# Editing a minibinder against a GNAT family acetyltransferase

The target is a GNAT family acetyltransferase from Halieaceae.

Target sequence: MAVSIRRATDSDAAPLAVLAEQAFRQAFTQENSDADINQHCEASFGSDKQKAEILDANTVVLLAESGEQLAGYAQLHVCSPKACVRGKAPAELNRMYVLDAWHGRGVAQQIMSKVLDVLANEGRDVVWLGVWEHNAKAIRFYRKYGFSEVGEHAFYLGEDLQRDLIFATTLSAI

Starting binder sequence: MSNLNLVRVKDMFRFFLFLYAKKINEKEESEEIEELIKMLLEDDSEEIFEEARERYEKFIKRYKGKLFR

Modelled complex:
């Protein structure tokens, strides 16, 4: 089933909040209490938060849809400087998610192609993202699209020191 | 491709700060972490994320050993 990619409007805030919460919950085990996860998700991904982000002038939200069904989304920061990222007009792929039911159907590839097109049309010359060092599948996907590691940040999860890798690729004129 | 970047490091970091603050017995110390969570919710910039990570690192060095006894 083919999907189409479109920009979100503020009327998409509620269904986007549901999708973003699903994305977050799928990353965690059931060791955490439902109350803790619910509180975090409402603060981080709730409908009011999504509406504010969709309406922000520096933010573009792209939805992947098949009929009335959301398959995934991406969130872009059109202007987003980063010290380790070289370029005159850096942009950021801030979030990207494809629902599990839609994996293996080319949805991520369609979203990424649209992301690169949108940012090139905005006059950006480089796009960067952060990816957790242990997310091997995402890293392989980004490398396929020309991303390479240009920096890293160390961060703690509890007492465990982890790495957030900074990947970037140049944008070609459309 | 499955399991692409499903959760930003920022979102993971903030959630773990939230869980971590609940394990801290000393009120002043838990409130310090709660302030970092608030910073991250109010401003999604890389500058604020870098600042929050640096402050958390200093907190861990200072508080080391109290949380996991």
């Amino acid at each position: 089933m083919a999907v189409s990619i479109r920009r979100a409007t503020d009327s998409d805030a509620a269904p986007l909040a549901v999708l973003a919460e699903q994305a977050f919950r799928q990353a965690f085990t059931q060791e955490n209490s439902d109350a803790d996860i619910n509180q975090h998700c409402e603060a981080s991904f709730g409908s009011d938060k999504q509406k504010a982000e969709i309406l922000d002038a520096n933010t573009v939200v792209l939805l992947a849809e098949s009929g009335e069904q959301l398959a995934g989304y991406a969130q872009l920061h059109v202007c987003s400087p980063k010290a380790c990222v070289r370029g005159k007009a850096p942009a950021e792929l801030n979030r990207m998610y494809v629902l599990d039911a839609w994996h293996g159907r080319g949805v991520a590839q369609q979203i990424m192609s649209k992301v690169l097109d949108v940012l090139a049309n905005e006059g950006r010359d480089v796009v960067w993202l952060g990816v957790w060092e242990h997310n091997a599948k995402a890293i392989r996907f980004y490398r396929k699209y020309g991303f390479s590691e240009v920096g890293e940040h160390a961060f703690y999860l509890g007492e465990d020191l982890q790495r957030d890798l900074i990947f970037a690729t140049t944008l070609s004129a459309i | 491709m499955s399991n692409l970047n499903l959760v930003r490091v920022k979102d993971m970091f903030r959630f773990f700060l939230f869980l971590y603050a609940k394990k801290i017995n000393e009120k002043e110390e838990s409130e310090e972490i709660e302030e970092l969570i608030k910073m991250l919710l109010e401003d999604d910039s890389e500058e604020i994320f870098e600042e929050a990570r640096e402050r958390y690192e200093k907190f861990i060095k200072r508080y080391k050993g109290k949380l996991f006894r």

All structures and binding effects here are computed predictions, not measurements.

## Helix 3 and the N-terminal loop

Problem 1. Is predicted binding diminished in the binder's E57N variant?

Solution. No, it is enhanced, and E57N joins the parent sequence, the best design so far. In helix 3, E57 only grazes target Y156, whereas N57 packs against it and hydrogen-bonds to the target's A154 backbone, a bond binder R53 gives up. A short, neutral amide may suit this strand better.

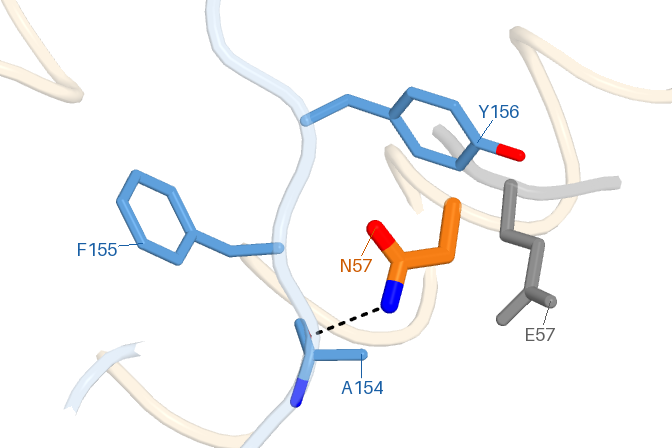
E57N near target A154, F155 and Y156, with the old side chain gray, the new one orange and target residues blue. Throughout, dashed lines are the polar contacts of just the one model drawn; a bond that most other predictions lack is treated as absent in the text.

Problem 2. After N5Q, does the binder bind more or less avidly?

Solution. Less avidly, the prediction suggests, so the parent sequence stays. Loop residue N5 hydrogen-bonds to the backbone of target V98, while Q5 rests against target Y97 instead. The longer side chain probably misplaces the amide.

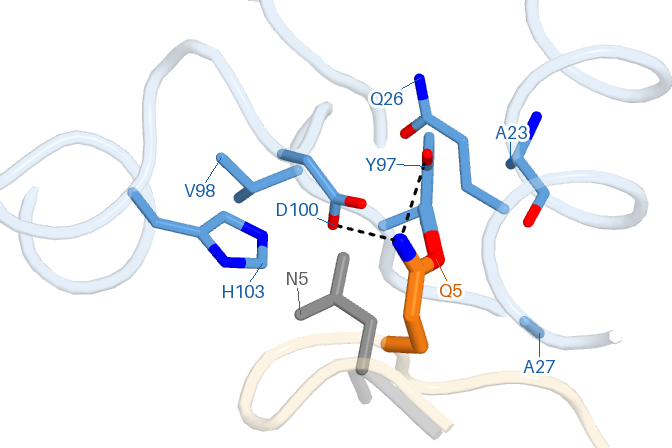
N5Q with target A27, Y97, V98 and H103.

Problem 3. Do F13Y and Y56V together raise, lower or preserve binding?

Solution. They lower predicted binding sharply and are dropped. In helix 1, Y13 settles against target F155, which F13 only brushed. In helix 3, V56 loses the tyrosine's packing with target Y156 and its hydrogen bond to the target's G158 backbone. That loss is a plausible cause, but neither edit is tested alone.

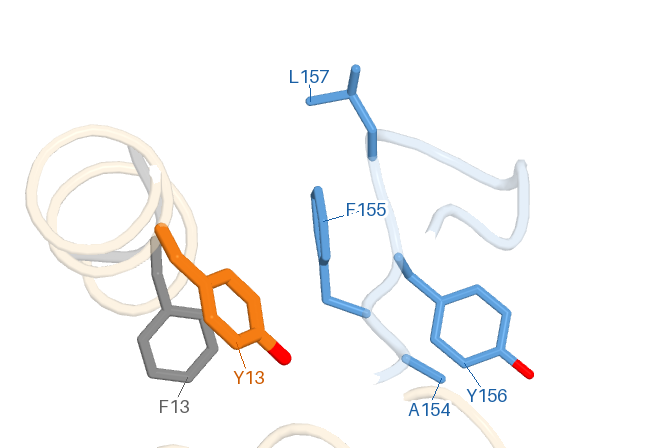
F13Y beside target F155, Y156 and L157.

Problem 4. Would L4Y bind any differently from the parent sequence?

Solution. Yes, it is predicted to bind more weakly and is not kept. Loop residue L4 skims target N135, while Y4 reaches target A108. Binder V9 leaves target V131, and binder K10 loses its hydrogen bond to target N94, so accommodating the ring may displace nearby residues.

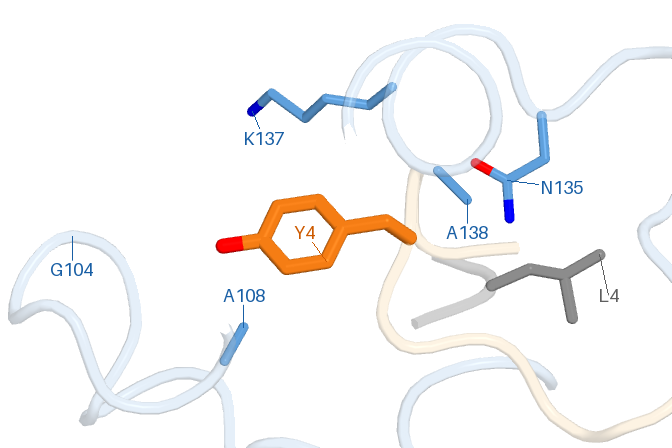
L4Y near target A108 and N135, with the old binder laid onto the new pose.

## Helix 1 and the adjoining loop

Problem 5. What does L19H do to binding?

Solution. It impairs predicted binding, so L19 stays. This helix 1 leucine lies against target N32 and D36, and histidine trades that packing for a hydrogen bond to D36. The bond may not repay the lost packing.

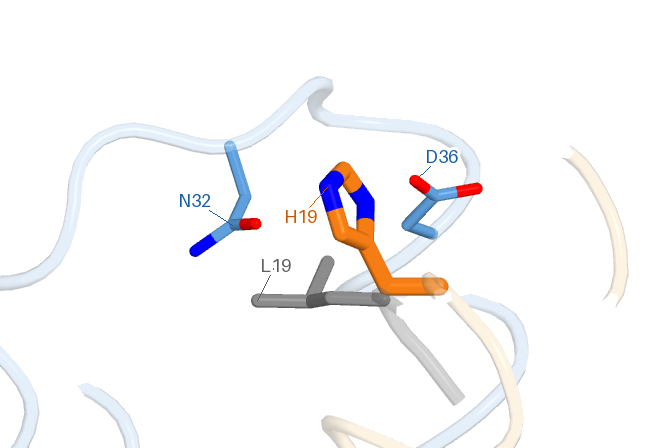
L19H beside target N32 and D36.

Problem 6. Would you expect N3S with K10L to destabilise the complex?

Solution. Yes, a large destabilisation is predicted, and both edits are discarded. In the parent sequence, loop residue N3 lightly touches target Q26 through T29, and helix 1 residue K10 hydrogen-bonds to target N94. Leucine's side chain cannot make that bond, but the variant cannot be placed reliably and neither edit is isolated.

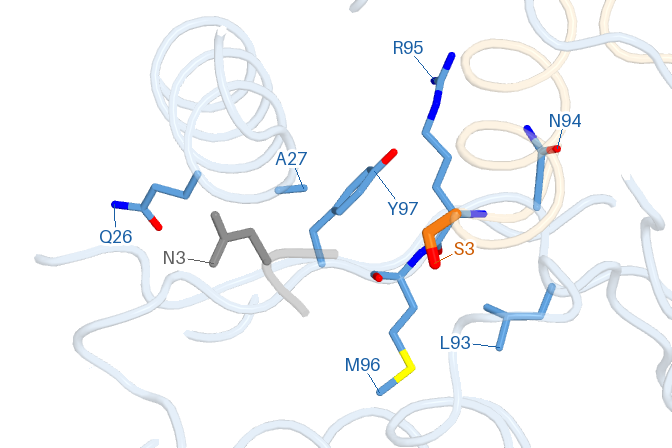
N3S laid onto the earlier design's pose, with target Q26, A27 and N94.

Problem 7. Is binding diminished in the F18Y variant?

Solution. Yes, predicted binding is greatly diminished, and F18 stays. Both rings pack from helix 1 against target D36 and Q39, and tyrosine adds hydrogen bonds to both. Elsewhere, binder V9, K10 and D44 lose contacts with target V131, N94 and H77, respectively. Satisfying the hydroxyl may shift the binder, though the local contacts do not explain so large a drop.

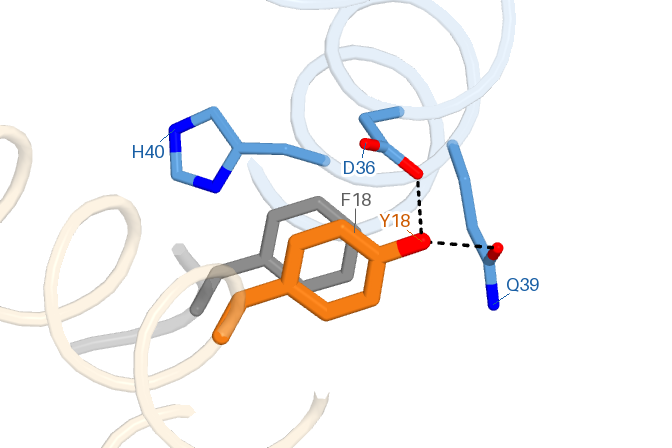
F18Y with target D36, Q39 and H40.

Problem 8. After Y20K, does the binder bind more or less avidly?

Solution. Far less avidly, by prediction, so the edit is dropped. Y20 in helix 1 lies against target G158 and E159 and hydrogen-bonds to E159. The variant has no dependable modelled placement, which suggests that a charge complementary to E159 cannot replace the ring.

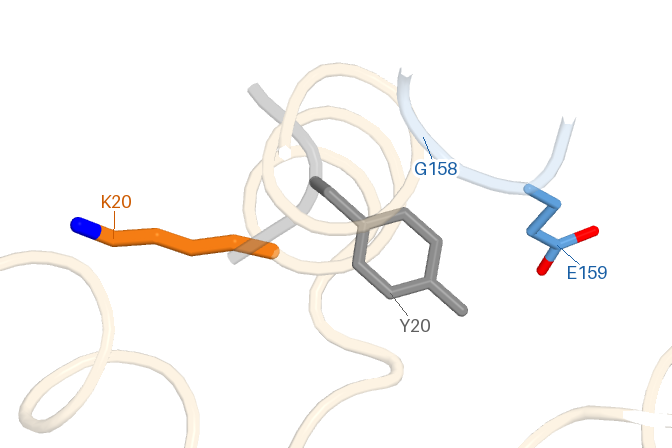
Y20K laid onto the earlier design's pose, beside target G158 and E159.

Problem 9. Does L6Y raise, lower or preserve binding?

Solution. It lowers computed binding, and the parent sequence stands. Loop residue L6 hardly reaches target N135, whereas Y6 packs against target M96, V98 and A108. Binder D44 loses its contact with target H77, but the contacts give no clear explanation.

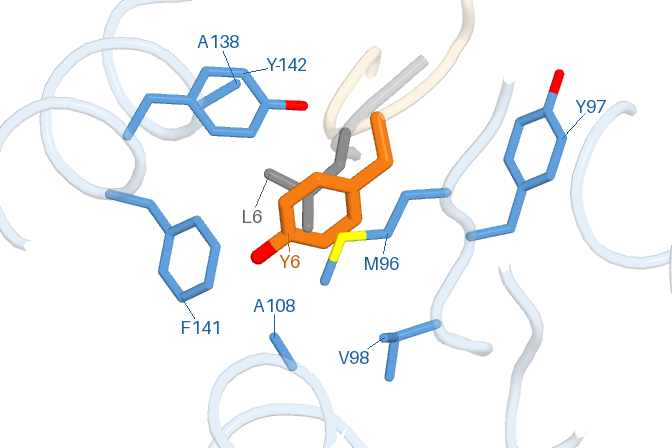
L6Y among target M96, V98, A108 and Y142.

Problem 10. Would N3Y with F18R bind any differently from the parent sequence?

Solution. Yes, weaker binding is expected, and neither edit is kept. In the loop, Y3 meets target K137 and makes a backbone hydrogen bond to target N135. In helix 1, R18 retains packing with target Q39 but not D36, and binder K22 also stops packing against D36. Losing phenylalanine may outweigh the loop's gains, though the effects cannot be separated.

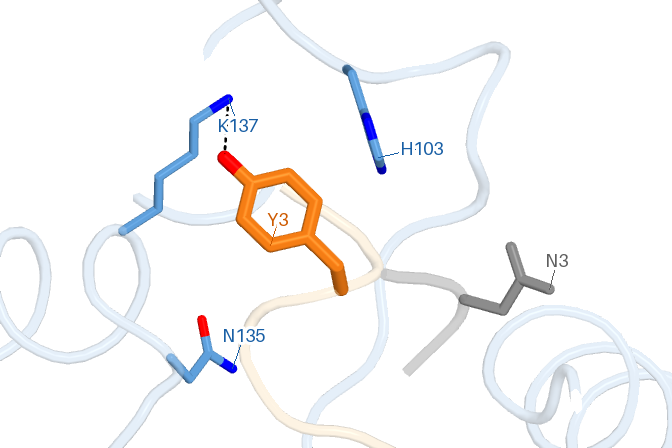
N3Y near target H103, N135 and K137, with the old binder laid onto the new pose.

Problem 11. What does L4I do to binding?

Solution. It impairs modelled binding, so L4 stays. I4 exchanges a glancing contact with target N135 for packing against target A108 and F141. As with L4Y, binder V9 and K10 lose contacts with target V131 and N94. Both replacements may reposition the loop at the expense of helix 1.

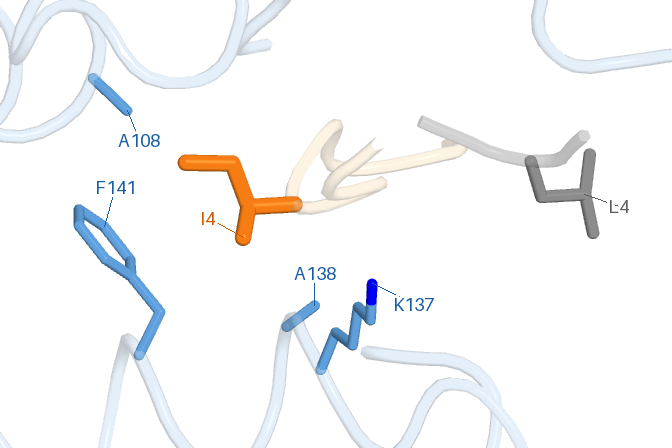
L4I near target A108 and F141, with the old binder laid onto the new pose.

## Charged positions across the interface

Problem 12. Would you expect D44S to destabilise the complex?

Solution. Yes, the prediction is a much less stable complex, so D44 stays. Between helices 2 and 3, it touches target H77 and hydrogen-bonds to target N94, despite the like charge of target E53 nearby. The variant finds no convincing position, perhaps because serine lacks the reach or charge needed here.

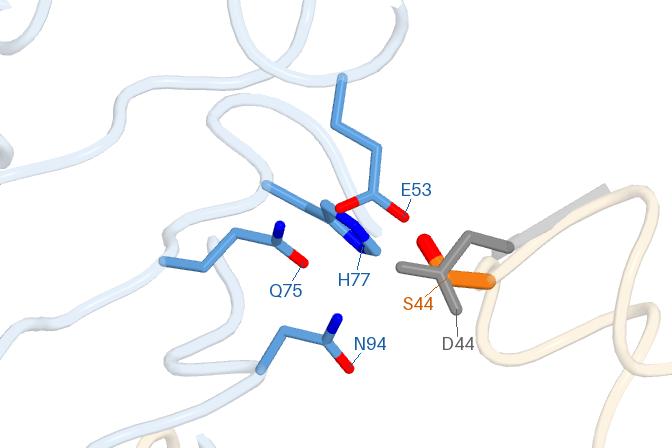
D44S laid onto the earlier design's pose, with target E53, H77 and N94.

Problem 13. Is binding diminished in the R14K variant?

Solution. Yes, predicted binding is diminished, and R14 stays. This helix 1 arginine hydrogen-bonds to target S44 while lying near positively charged target R95. Lysine loses the bond and presumably keeps the repulsion.

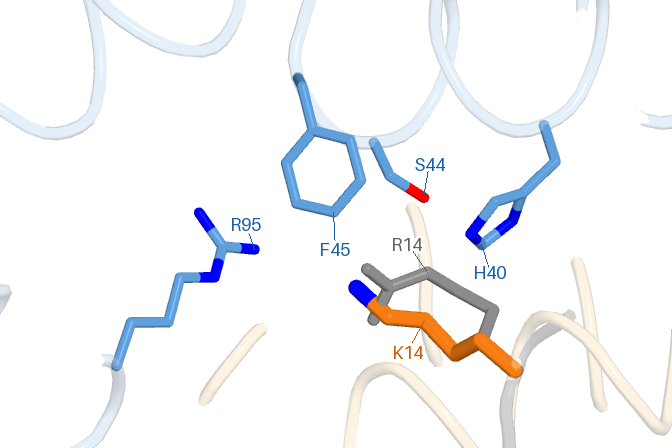
R14K with target H40, S44 and R95.

Problem 14. After K22D, does the binder bind more or less avidly?

Solution. Much less avidly, as computed, and the edit is discarded. K22 in helix 1 forms a salt bridge with target D36. Aspartate would probably turn that attraction into repulsion, although the variant's placement is too uncertain to show it.

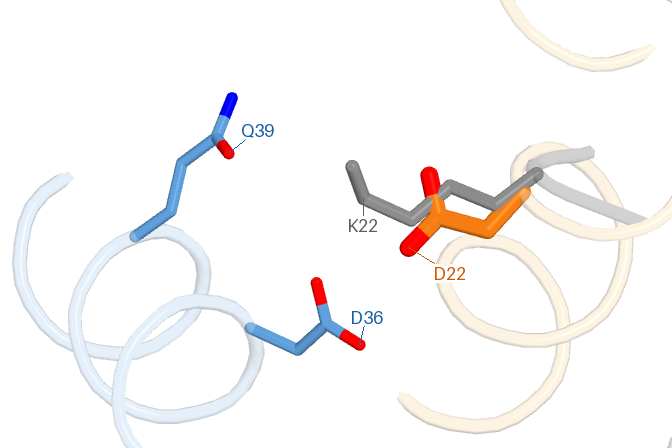
K22D laid onto the earlier design's pose, beside target D36 and Q39.

Problem 15. Do R8G and M12G together raise, lower or preserve binding?

Solution. They raise predicted binding, and both enter the parent sequence. Loop residue R8 contacts target N94 and R95, hydrogen-bonding to the N94 backbone, while M12 in helix 1 lies against target W132 and L157. G8 and G12 merely brush target Y97 and F28, respectively, but binder D44 gains a salt bridge with target R95. Removing bulk and a positive charge may let the binder seat better, though neither edit can be credited alone.

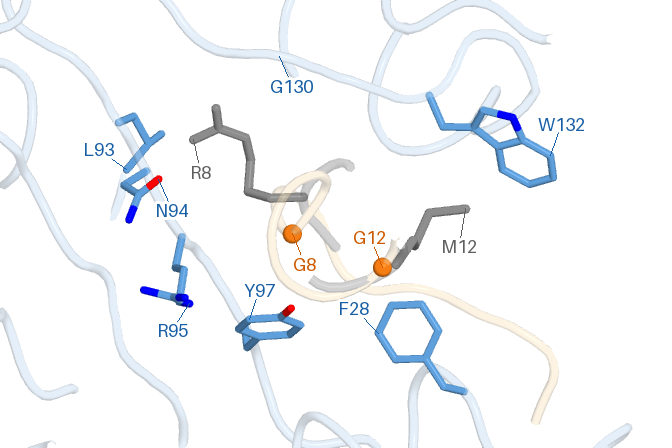
R8G and M12G among target F28, N94, R95, Y97 and W132.

Problem 16. Would E46A bind any differently from the parent sequence?

Solution. Yes, it is predicted to bind more strongly and is kept. E46 in helix 3 forms a salt bridge with target K82 and touches target W128, but sits near negatively charged target E92. Alanine keeps only the W128 contact, so relieving the repulsion may be worth more than the bridge.

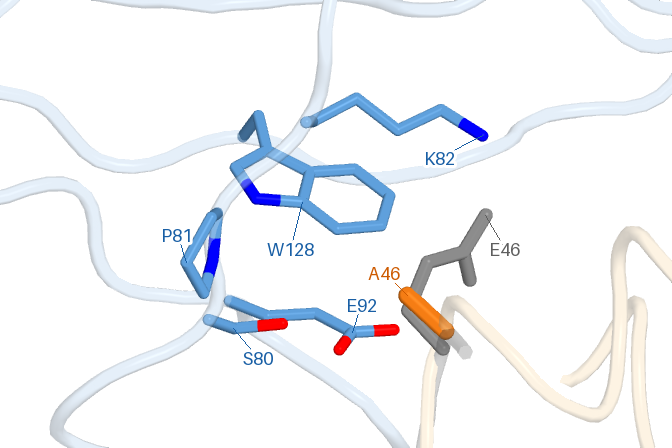
E46A with target K82, E92 and W128.

## The whole interface

The best design carries R8G, M12G, E46A and N57 in place of E57, and is predicted to bind far better than the starting binder.

Final sequence: MSNLNLVGVKDGFRFFLFLYAKKINEKEESEEIEELIKMLLEDDSAEIFEEARERYNKFIKRYKGKLFR

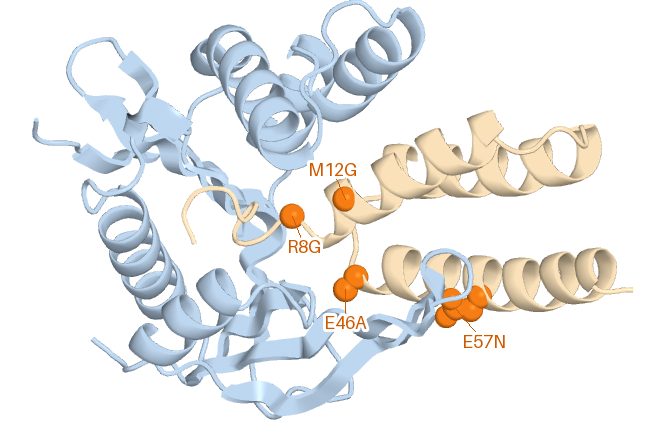
The final complex, with the target pale blue, the binder pale orange and side chains that differ from the start as orange spheres.

The predictions favor an N-terminal loop in which binder L6 and V7 pair their backbones with target M96 and pack against nearby hydrophobic residues. In helix 1, binder F15 and F18 lie against target I37 and H40, while binder K10, D11 and K22 form salt bridges with target E92, R95 and D36, respectively. The binder also fares better keeping R14 for its hydrogen bond, L19, aromatic Y20, and acidic D44 facing target N94 and R95. Glycines at binder positions 8 and 12 are favored as a pair.

In helix 3, the predictions favor small, neutral A46 against target W128, with Y56 and N57 hydrogen-bonding to the target strand around Y156. They disfavor acidic side chains at binder positions 22 and 46, larger ones at 4, 5 and 6, isoleucine at 4, and polar replacements at 18 and 19, even when these add hydrogen bonds.